The target was a toxin from Enterobacterales, or possibly one domain of it. Its binding site combined a short strand with helical surfaces bearing both hydrophobic and charged side chains.

Target sequence: MATFQLTDEARQDIVDIRRFTLQKWGDAQSKSYLKRLQETLRTLADMPNLGKSRALDVAEGVLSFPYVSHMVYYQPGGKGIIILAILHQSRVPATHLATRL

The binder was a 124-residue nanobody with the starting sequence: EVQLVESGGGLVQPGGSLRLSCAASGFTFGYGWMSWVRQAPGKGLEWVAVIGSNGSFIDYVDSVKGRFTISRDNAKKSLYLQMNSLRAEDTAVYYCARSDFGQDFVIDPDDLVRGQGTLVTVSS

The two are predicted to dock like this:
Amino acid sequence: MATFQLTDEARQDIVDIRRFTLQKWGDAQSKSYLKRLQETLRTLADMPNLGKSRALDVAEGVLSFPYVSHMVYYQPGGKGIIILAILHQSRVPATHLATRL
Amino acid sequence: EVQLVESGGGLVQPGGSLRLSCAASGFTFGYGWMSWVRQAPGKGLEWVAVIGSNGSFIDYVDSVKGRFTISRDNAKKSLYLQMNSLRAEDTAVYYCARSDFGQDFVIDPDDLVRGQGTLVTVSS
Repeated sequence: MATFQLTDEARQDIVDIRRFTLQKWGDAQSKSYLKRLQETLRTLADMPNLGKSRALDVAEGVLSFPYVSHMVYYQPGGKGIIILAILHQSRVPATHLATRL
Repeated sequence: EVQLVESGGGLVQPGGSLRLSCAASGFTFGYGWMSWVRQAPGKGLEWVAVIGSNGSFIDYVDSVKGRFTISRDNAKKSLYLQMNSLRAEDTAVYYCARSDFGQDFVIDPDDLVRGQGTLVTVSS
């Protein structure tokens, strides 16, 4: 079965999401949001072509997939996919991904 | 088998300092994110601090920012928490935990693999 790997930067994004969701909605909703995010990442690992190519505005080989108010950015690698970032949909991807590639 | 052994807790007056240590074995320590979590009397587990695999990507719960410092020594397979300006509300059992966000990540602190804990009591 294919797997996903998180960069350290993507792990920090998840920490930030946990902080934001805990502050805004409380513990139960934060856990639910993160659990569904985790399931989404597993699905992308199994079906990596679900994402939209971002070759024109981010970098060759990068794909994106929406999750609620966030966008997951990933590429092929390892035994599946590598998660590069999980950014709020309002964030400009080229600026935030430039140092991660 | 993962093993985590916390030490350094004790009784301290408000405003005082303690340094907690965690000895780790049974996994490749340098590739894992590590965290400190705590449980105050009668309350659930609370995340306190997290540190990335190479000592970068450090974060804290707001209530301890500026007072606590997380660090690690990968050669010694050790995790540390320097606690300064301690307050009564810092009284808790402190646990060292592996925050593995590799292929999966742990969402509920109750599901974390952690040691037996070390008691910190902040009292006059």

All structures and effects on binding described here were a model's predictions, and none was measured. Residues are numbered sequentially along each chain, without an antibody numbering scheme. Every swap was made in the binder, and each candidate was built on and compared with the running best, initially the starting design.

The first candidate combined Phe101Leu and Asp104Asn in CDR3. Phe101 had no consistent contact with the target, and Asp104 grazed target Phe4. The pair was evaluated for its effect on binding, and the prediction was unfavorable, so it was set aside. No reliable pose emerged, and the loss of the aromatic ring could not be separated from the loss of the negative charge.

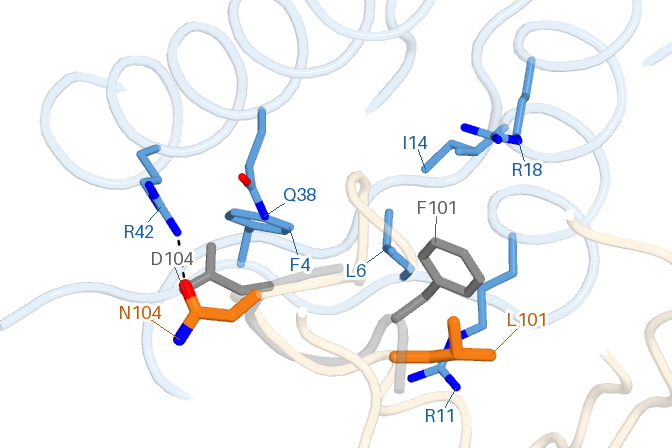
Phe101Leu and Asp104Asn near target Phe4, Arg11, Gln38 and Arg42, with old side chains in gray, new ones in orange and target residues in blue. Dashes in these pictures mark polar contacts in a single prediction; the text goes by what most predictions agree on, which may be fewer bonds.

Asp104Ser changed only the aspartate beside target Phe4. By the model's reckoning, this variant was a weaker binder than the running best, and it was dropped. The serine's contacts could not be assigned with confidence, but the result suggested that the aspartate's charge or shape mattered more than its light contact implied.

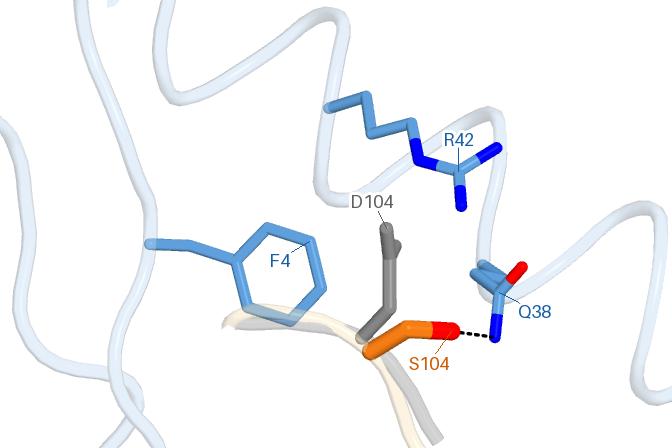
Asp104Ser with target Phe4, Gln38 and Arg42.

Ile107Tyr replaced a CDR3 side chain that lay against target Lys31, Leu34, Lys35 and Gln38. In a word, the predicted result was worse, and isoleucine stayed. The model could not settle on a binding arrangement. A long aromatic side chain may have been too bulky for this helical face.

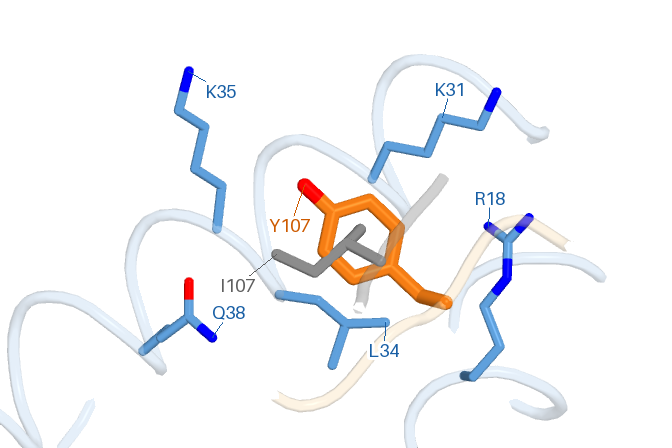
Ile107Tyr with target Arg18, Lys31, Leu34, Lys35 and Gln38.

Phe105Leu altered the CDR3 residue that nestled among target Leu6, Ile14, Gln38 and Leu41 and made a backbone hydrogen bond to Gln38. With this swap, the target was expected to find the binder a looser partner, so it was not kept. The variant's placement was uncertain. Leucine is also hydrophobic, which suggested that the patch favored the size or flatness of the phenyl ring.

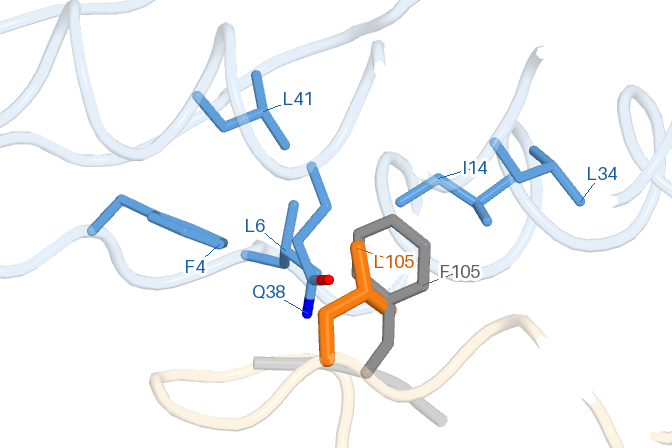
Phe105Leu among target Phe4, Leu6, Ile14, Leu34, Gln38 and Leu41.

Ser99Glu lengthened a residue at the start of CDR3 that had only brushed target Arg11. The computed call on binding was favorable, and the candidate became the running best. Glu99 formed a salt bridge with target Arg18. The gain plausibly came from bringing a negative charge within reach of this basic part of the helix.

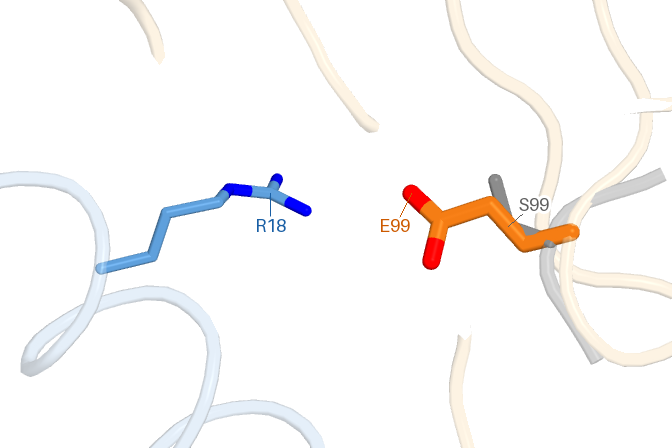
Ser99Glu with target Arg18.

Pro109Gly removed a CDR3 proline in marginal contact with target Lys31. The model rated the variant a far weaker binder than the running best, and it was discarded. There was no dependable pose to explain the drop. Proline restricts the backbone whereas glycine frees it, so the loop may have lost a shape that supported its neighboring contacts.

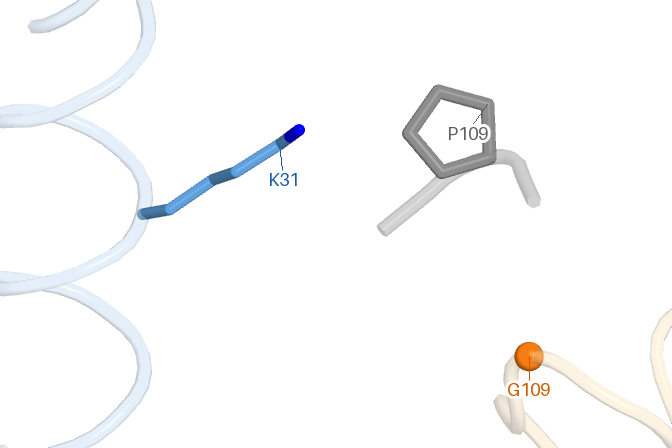
Pro109Gly near target Lys31, with the variant laid onto the earlier design's pose.

Asp59Glu in CDR2 was paired with Phe105His. Asp59 rested against target Val15 and formed a salt bridge with Arg19, close to the like charge of Asp16, while Phe105 contacted target Phe4, Leu6, Ile14 and Gln38. Put briefly, the prediction was much worse, and neither swap was retained. Glu59 preserved the aspartate's contacts, but His105 only skimmed target Phe4 and Gln38. Binder Asp104 lost a backbone hydrogen bond to target Arg11, and binder Ile107 came away from target Lys31 and Lys35. A polar ring in a hydrophobic patch seemed the likelier cause, although neither swap was tested alone.

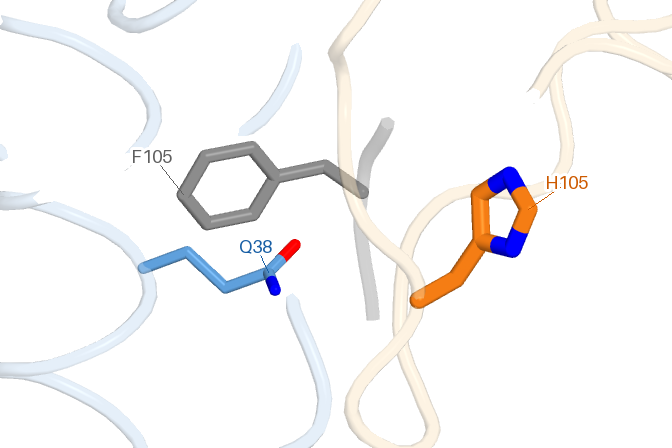
Phe105His beside target Gln38, with the old binder laid onto the new pose.

Val50Tyr enlarged a CDR2 residue that touched target Val15. Engineered into the binder, it was predicted to give the target a tighter partner, and it joined Glu99 in the running best. Tyr50 kept the Val15 contact and added a hydrogen bond to target Arg18. Hydrogen bonds also appeared between binder Asp59 and target Gln12, and between the backbone of binder Val106 and target Arg18. Tyrosine probably suited this spot because its ring could cover a nonpolar residue while its hydroxyl reached a polar one.

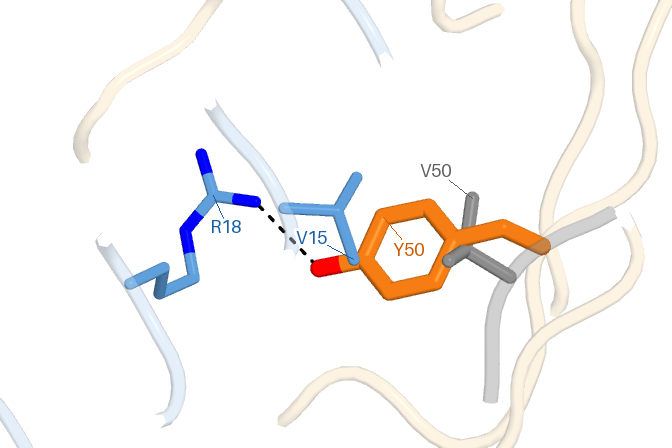
Val50Tyr with target Val15 and Arg18.

Gln103Glu placed a charge on a CDR3 residue lying along target Thr3, Phe4 and Gln5. Its effect on binding was evaluated, and the modelled call was neutral, leaving the running best unchanged. Glu103 made only faint contact with target Phe4, Gln5 and Arg11, while binder Gly102 gained a backbone-to-backbone hydrogen bond with target Leu6. The new bond may have offset the looser packing on the strand.

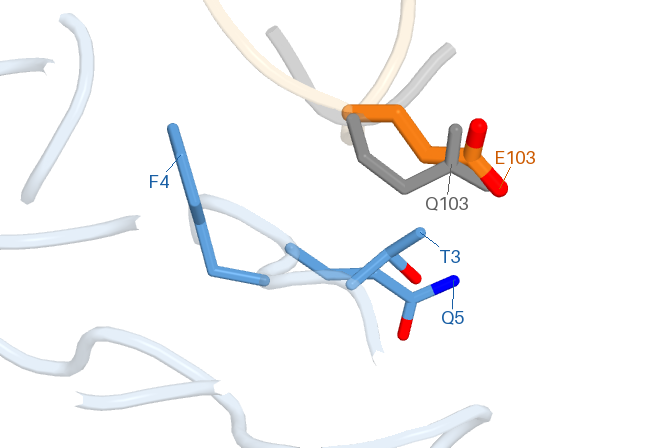
Gln103Glu with target Thr3, Phe4 and Gln5.

Glu99Asp and Gln103Asp were tried together. In the running best, Glu99 no longer held a steady target contact, and Gln103 still lay along the target strand. By the model's estimate, the variant bound about as well as the running best, and it was not adopted. Each aspartate just reached target Arg11. Neither the earlier salt bridge nor the glutamine's packing therefore appeared essential.

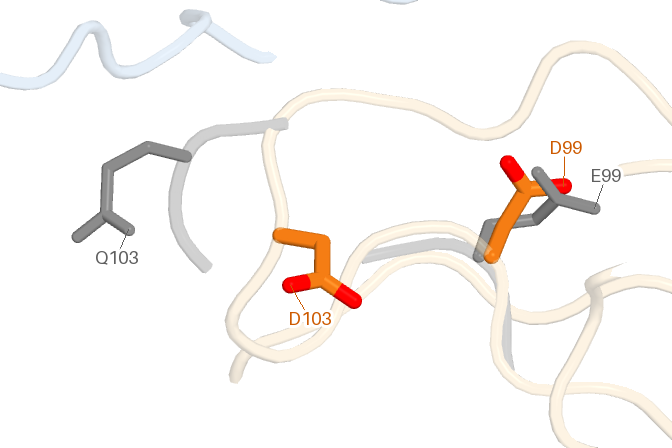
Glu99Asp and Gln103Asp, with the old binder laid onto the new pose and no target residue close enough to draw.

Ser53Ile changed a CDR2 residue that grazed target Asp8. In a word, the predicted effect was neutral, and serine was kept. Ile53 touched Asp8 just as lightly, and the backbone bond between binder Gly102 and target Leu6 appeared again. The position seemed too peripheral for added hydrophobic bulk to help.

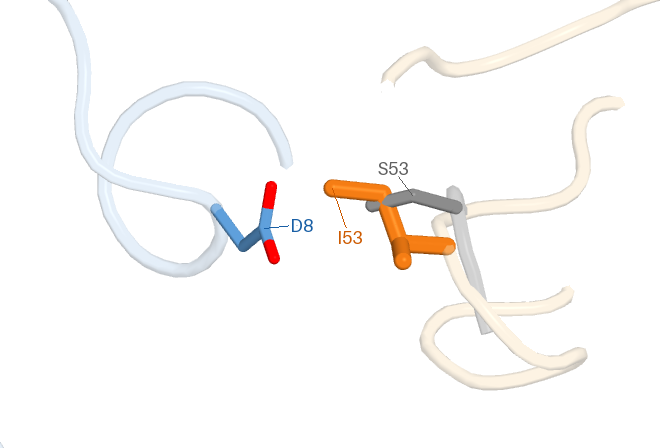
Ser53Ile with target Asp8.

Another candidate combined Gln103Glu with Ile107Val. The glutamine had lain on the target strand, and the isoleucine on target Lys31, Leu34, Lys35 and Gln38. With both swaps in place, the target was expected to find the binder a tighter partner, and both were carried forward. Val107 kept the same helical contacts, Glu103 lightly touched the strand and target Arg11, and binder Gly102 bonded to the backbone of target Leu6. Gln103Glu alone had produced that bond with no net gain, pointing to the valine or to the combination. A smaller branched residue may have fitted more easily, but the contacts did not show why.

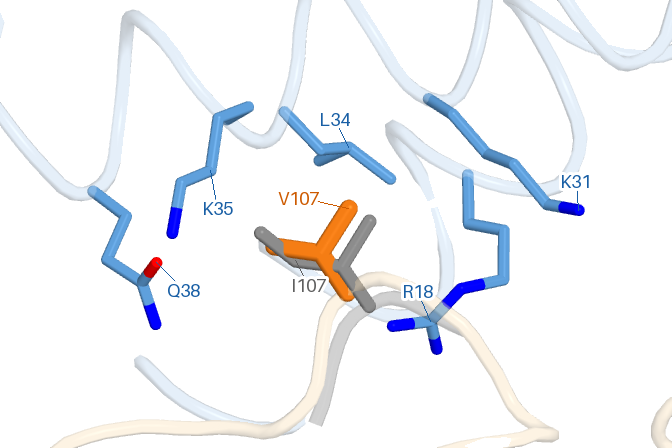
Ile107Val with target Arg18, Lys31, Leu34, Lys35 and Gln38.

Asp59Lys was combined with Phe105Ser. Asp59 had engaged target Gln12, Val15 and Arg19, and Phe105 had sat among target Phe4, Leu6, Ile14, Leu34 and Gln38. The predicted effect on binding was strongly unfavorable, and the pair was rejected. Lys59 formed a salt bridge with target Asp16, but Ser105 scarcely reached the hydrophobic patch. The binder shifted, gaining some contacts but losing the hydrogen bonds from its Trp33, Tyr50 and Gly102 to target Asp8, Arg18 and Leu6, respectively. Removing the ring probably cost an anchor, though the charge reversal may also have contributed.

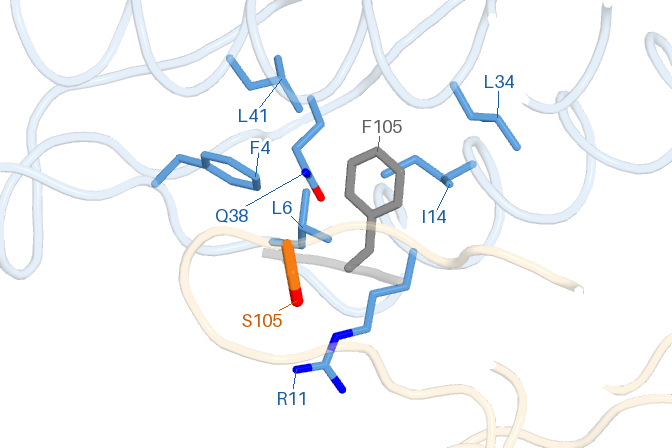
Phe105Ser with target residues including Phe4, Leu6, Ile14, Leu34 and Gln38.

Tyr50Arg and Phe105Tyr changed both the residue spanning target Val15 and Arg18 and the ring in the hydrophobic patch. By the model's reckoning, this variant bound far more weakly than the running best, which stood. Arg50 still touched Val15 but lay near the positive charge of target Arg19, and Tyr105 retained only target Gln38. The pose moved, and binder Asp59 lost target Gln12 and Val15. Charge repulsion, the cost of burying a hydroxyl, or both could have been responsible.

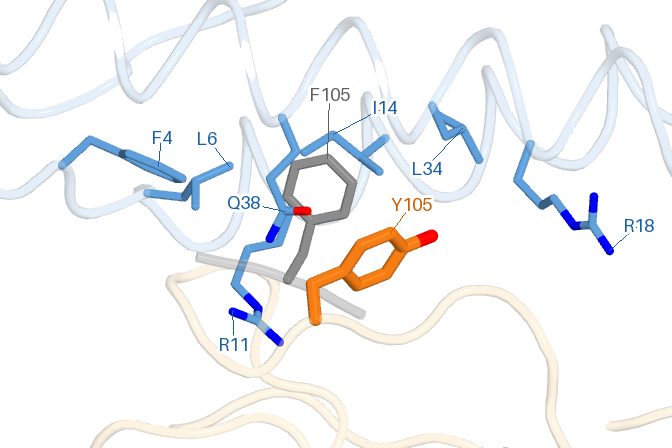
Phe105Tyr with target residues including Phe4, Leu6, Ile14, Leu34 and Gln38.

Phe57Gly removed a CDR2 ring that covered target Asp8, Glu9 and Gln12. Summed up in a word, the prediction was worse, and phenylalanine stayed. Gly57 kept only a trace of contact with Gln12, and binder Asp108 no longer packed against target Lys31. The ring evidently supplied useful surface contact, perhaps with the carbon portions of these polar side chains.

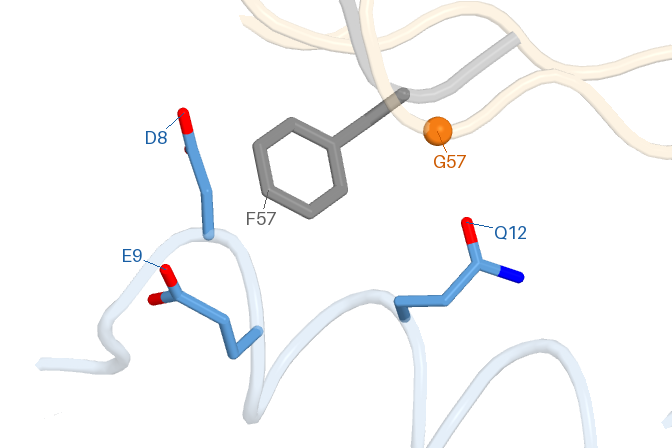
Phe57Gly with target Asp8, Glu9 and Gln12.

Pro109Tyr put an aromatic residue in place of the proline that brushed target Lys31. The target was predicted to find this binder a much looser partner, and the swap was dropped. Tyr109 leaned on target Arg18, which lost its contacts with binder Trp47 and Tyr50. Target Gln12 also exchanged its hydrogen bond with binder Asp59 for one with Tyr50. Because glycine had likewise fared badly here, loss of proline's backbone constraint was the simplest shared explanation.

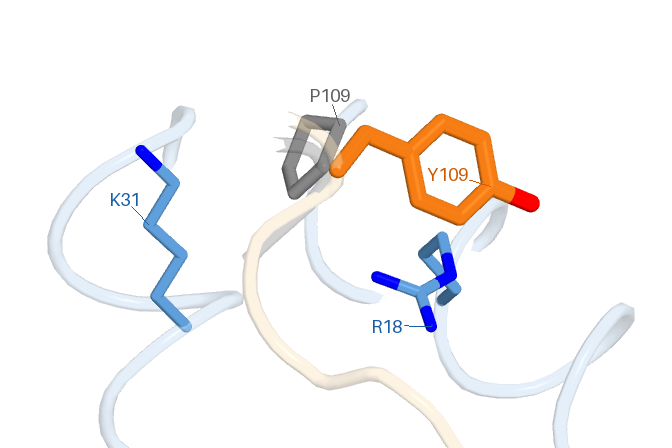
Pro109Tyr with target Arg18 and Lys31.

Trp33Phe in CDR1 was paired with Asp104Leu. Trp33 lay against target Asp8, Arg11 and Gln12 and hydrogen-bonded to Asp8. Asp104 by now contacted target Phe4, hydrogen-bonded to Gln38 and, through its backbone, to Arg11, and formed a salt bridge with Arg42. The computed call on binding was strongly unfavorable, and neither swap was kept. Phe33 preserved the packing without the hydrogen bond, while Leu104 merely grazed target Gln38. Hydrogen bonds elsewhere rearranged, and binder Tyr50 lost its bond to target Arg18. Both swaps removed polar interactions, so either could have contributed.

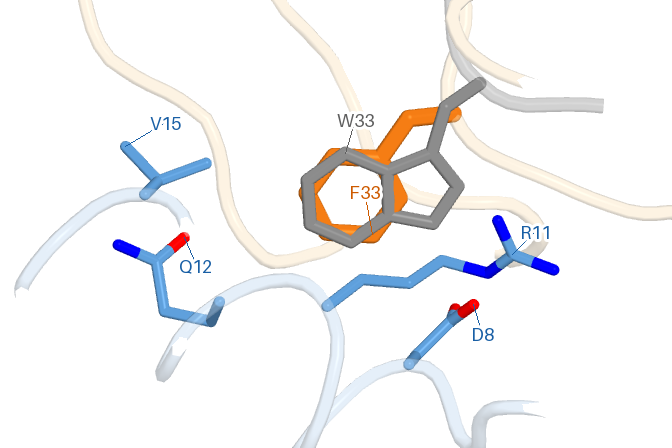
Trp33Phe with target Asp8, Arg11, Gln12 and Val15.

The best design overall carried Val50Tyr, Ser99Glu, Gln103Glu and Ile107Val. It was predicted to bind far better than the starting design, with a confidently modelled interface.

Final sequence: EVQLVESGGGLVQPGGSLRLSCAASGFTFGYGWMSWVRQAPGKGLEWVAYIGSNGSFIDYVDSVKGRFTISRDNAKKSLYLQMNSLRAEDTAVYYCAREDFGEDFVVDPDDLVRGQGTLVTVSS

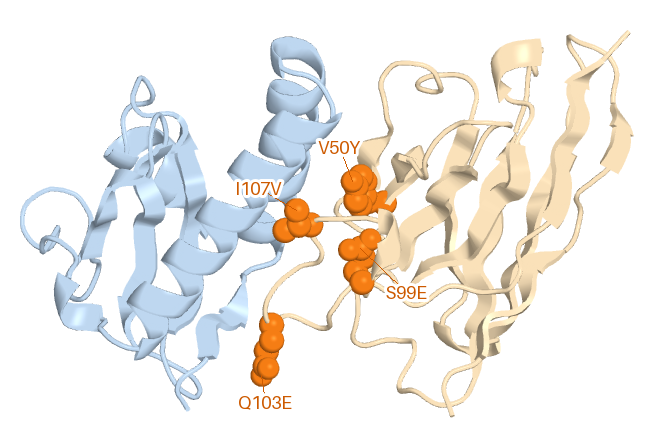
The final complex, with the target in pale blue, the binder in pale orange and the side chains that differ from the start as orange spheres.

Taken together, the predictions favored a binder whose CDR3 placed phenylalanine at position 105 in the patch formed by target Phe4, Leu6, Ile14 and Leu34. Around it, they favored binder Asp104 facing target Gln38 and Arg42, a compact branched residue at 107 against the helix, and proline at 109. The best model also paired binder Asp108 with target Lys31, and the backbone of binder Gly102 with the target strand. Along the target helix from Asp8 to Arg19, the interface rested on the binder's aromatic Trp33, Tyr50 and Phe57, supported by Asp59. An acidic residue was preferred to serine at binder position 99, whereas positions 53 and 103 tolerated the changes tried. The predictions argued against replacing Phe105 or Pro109, removing the acid at 104 or the ring at 57, and adding aromatic bulk at 107. Positive charges at 50 and 59 and phenylalanine at 33 were also suspect, although each was tested only alongside another swap.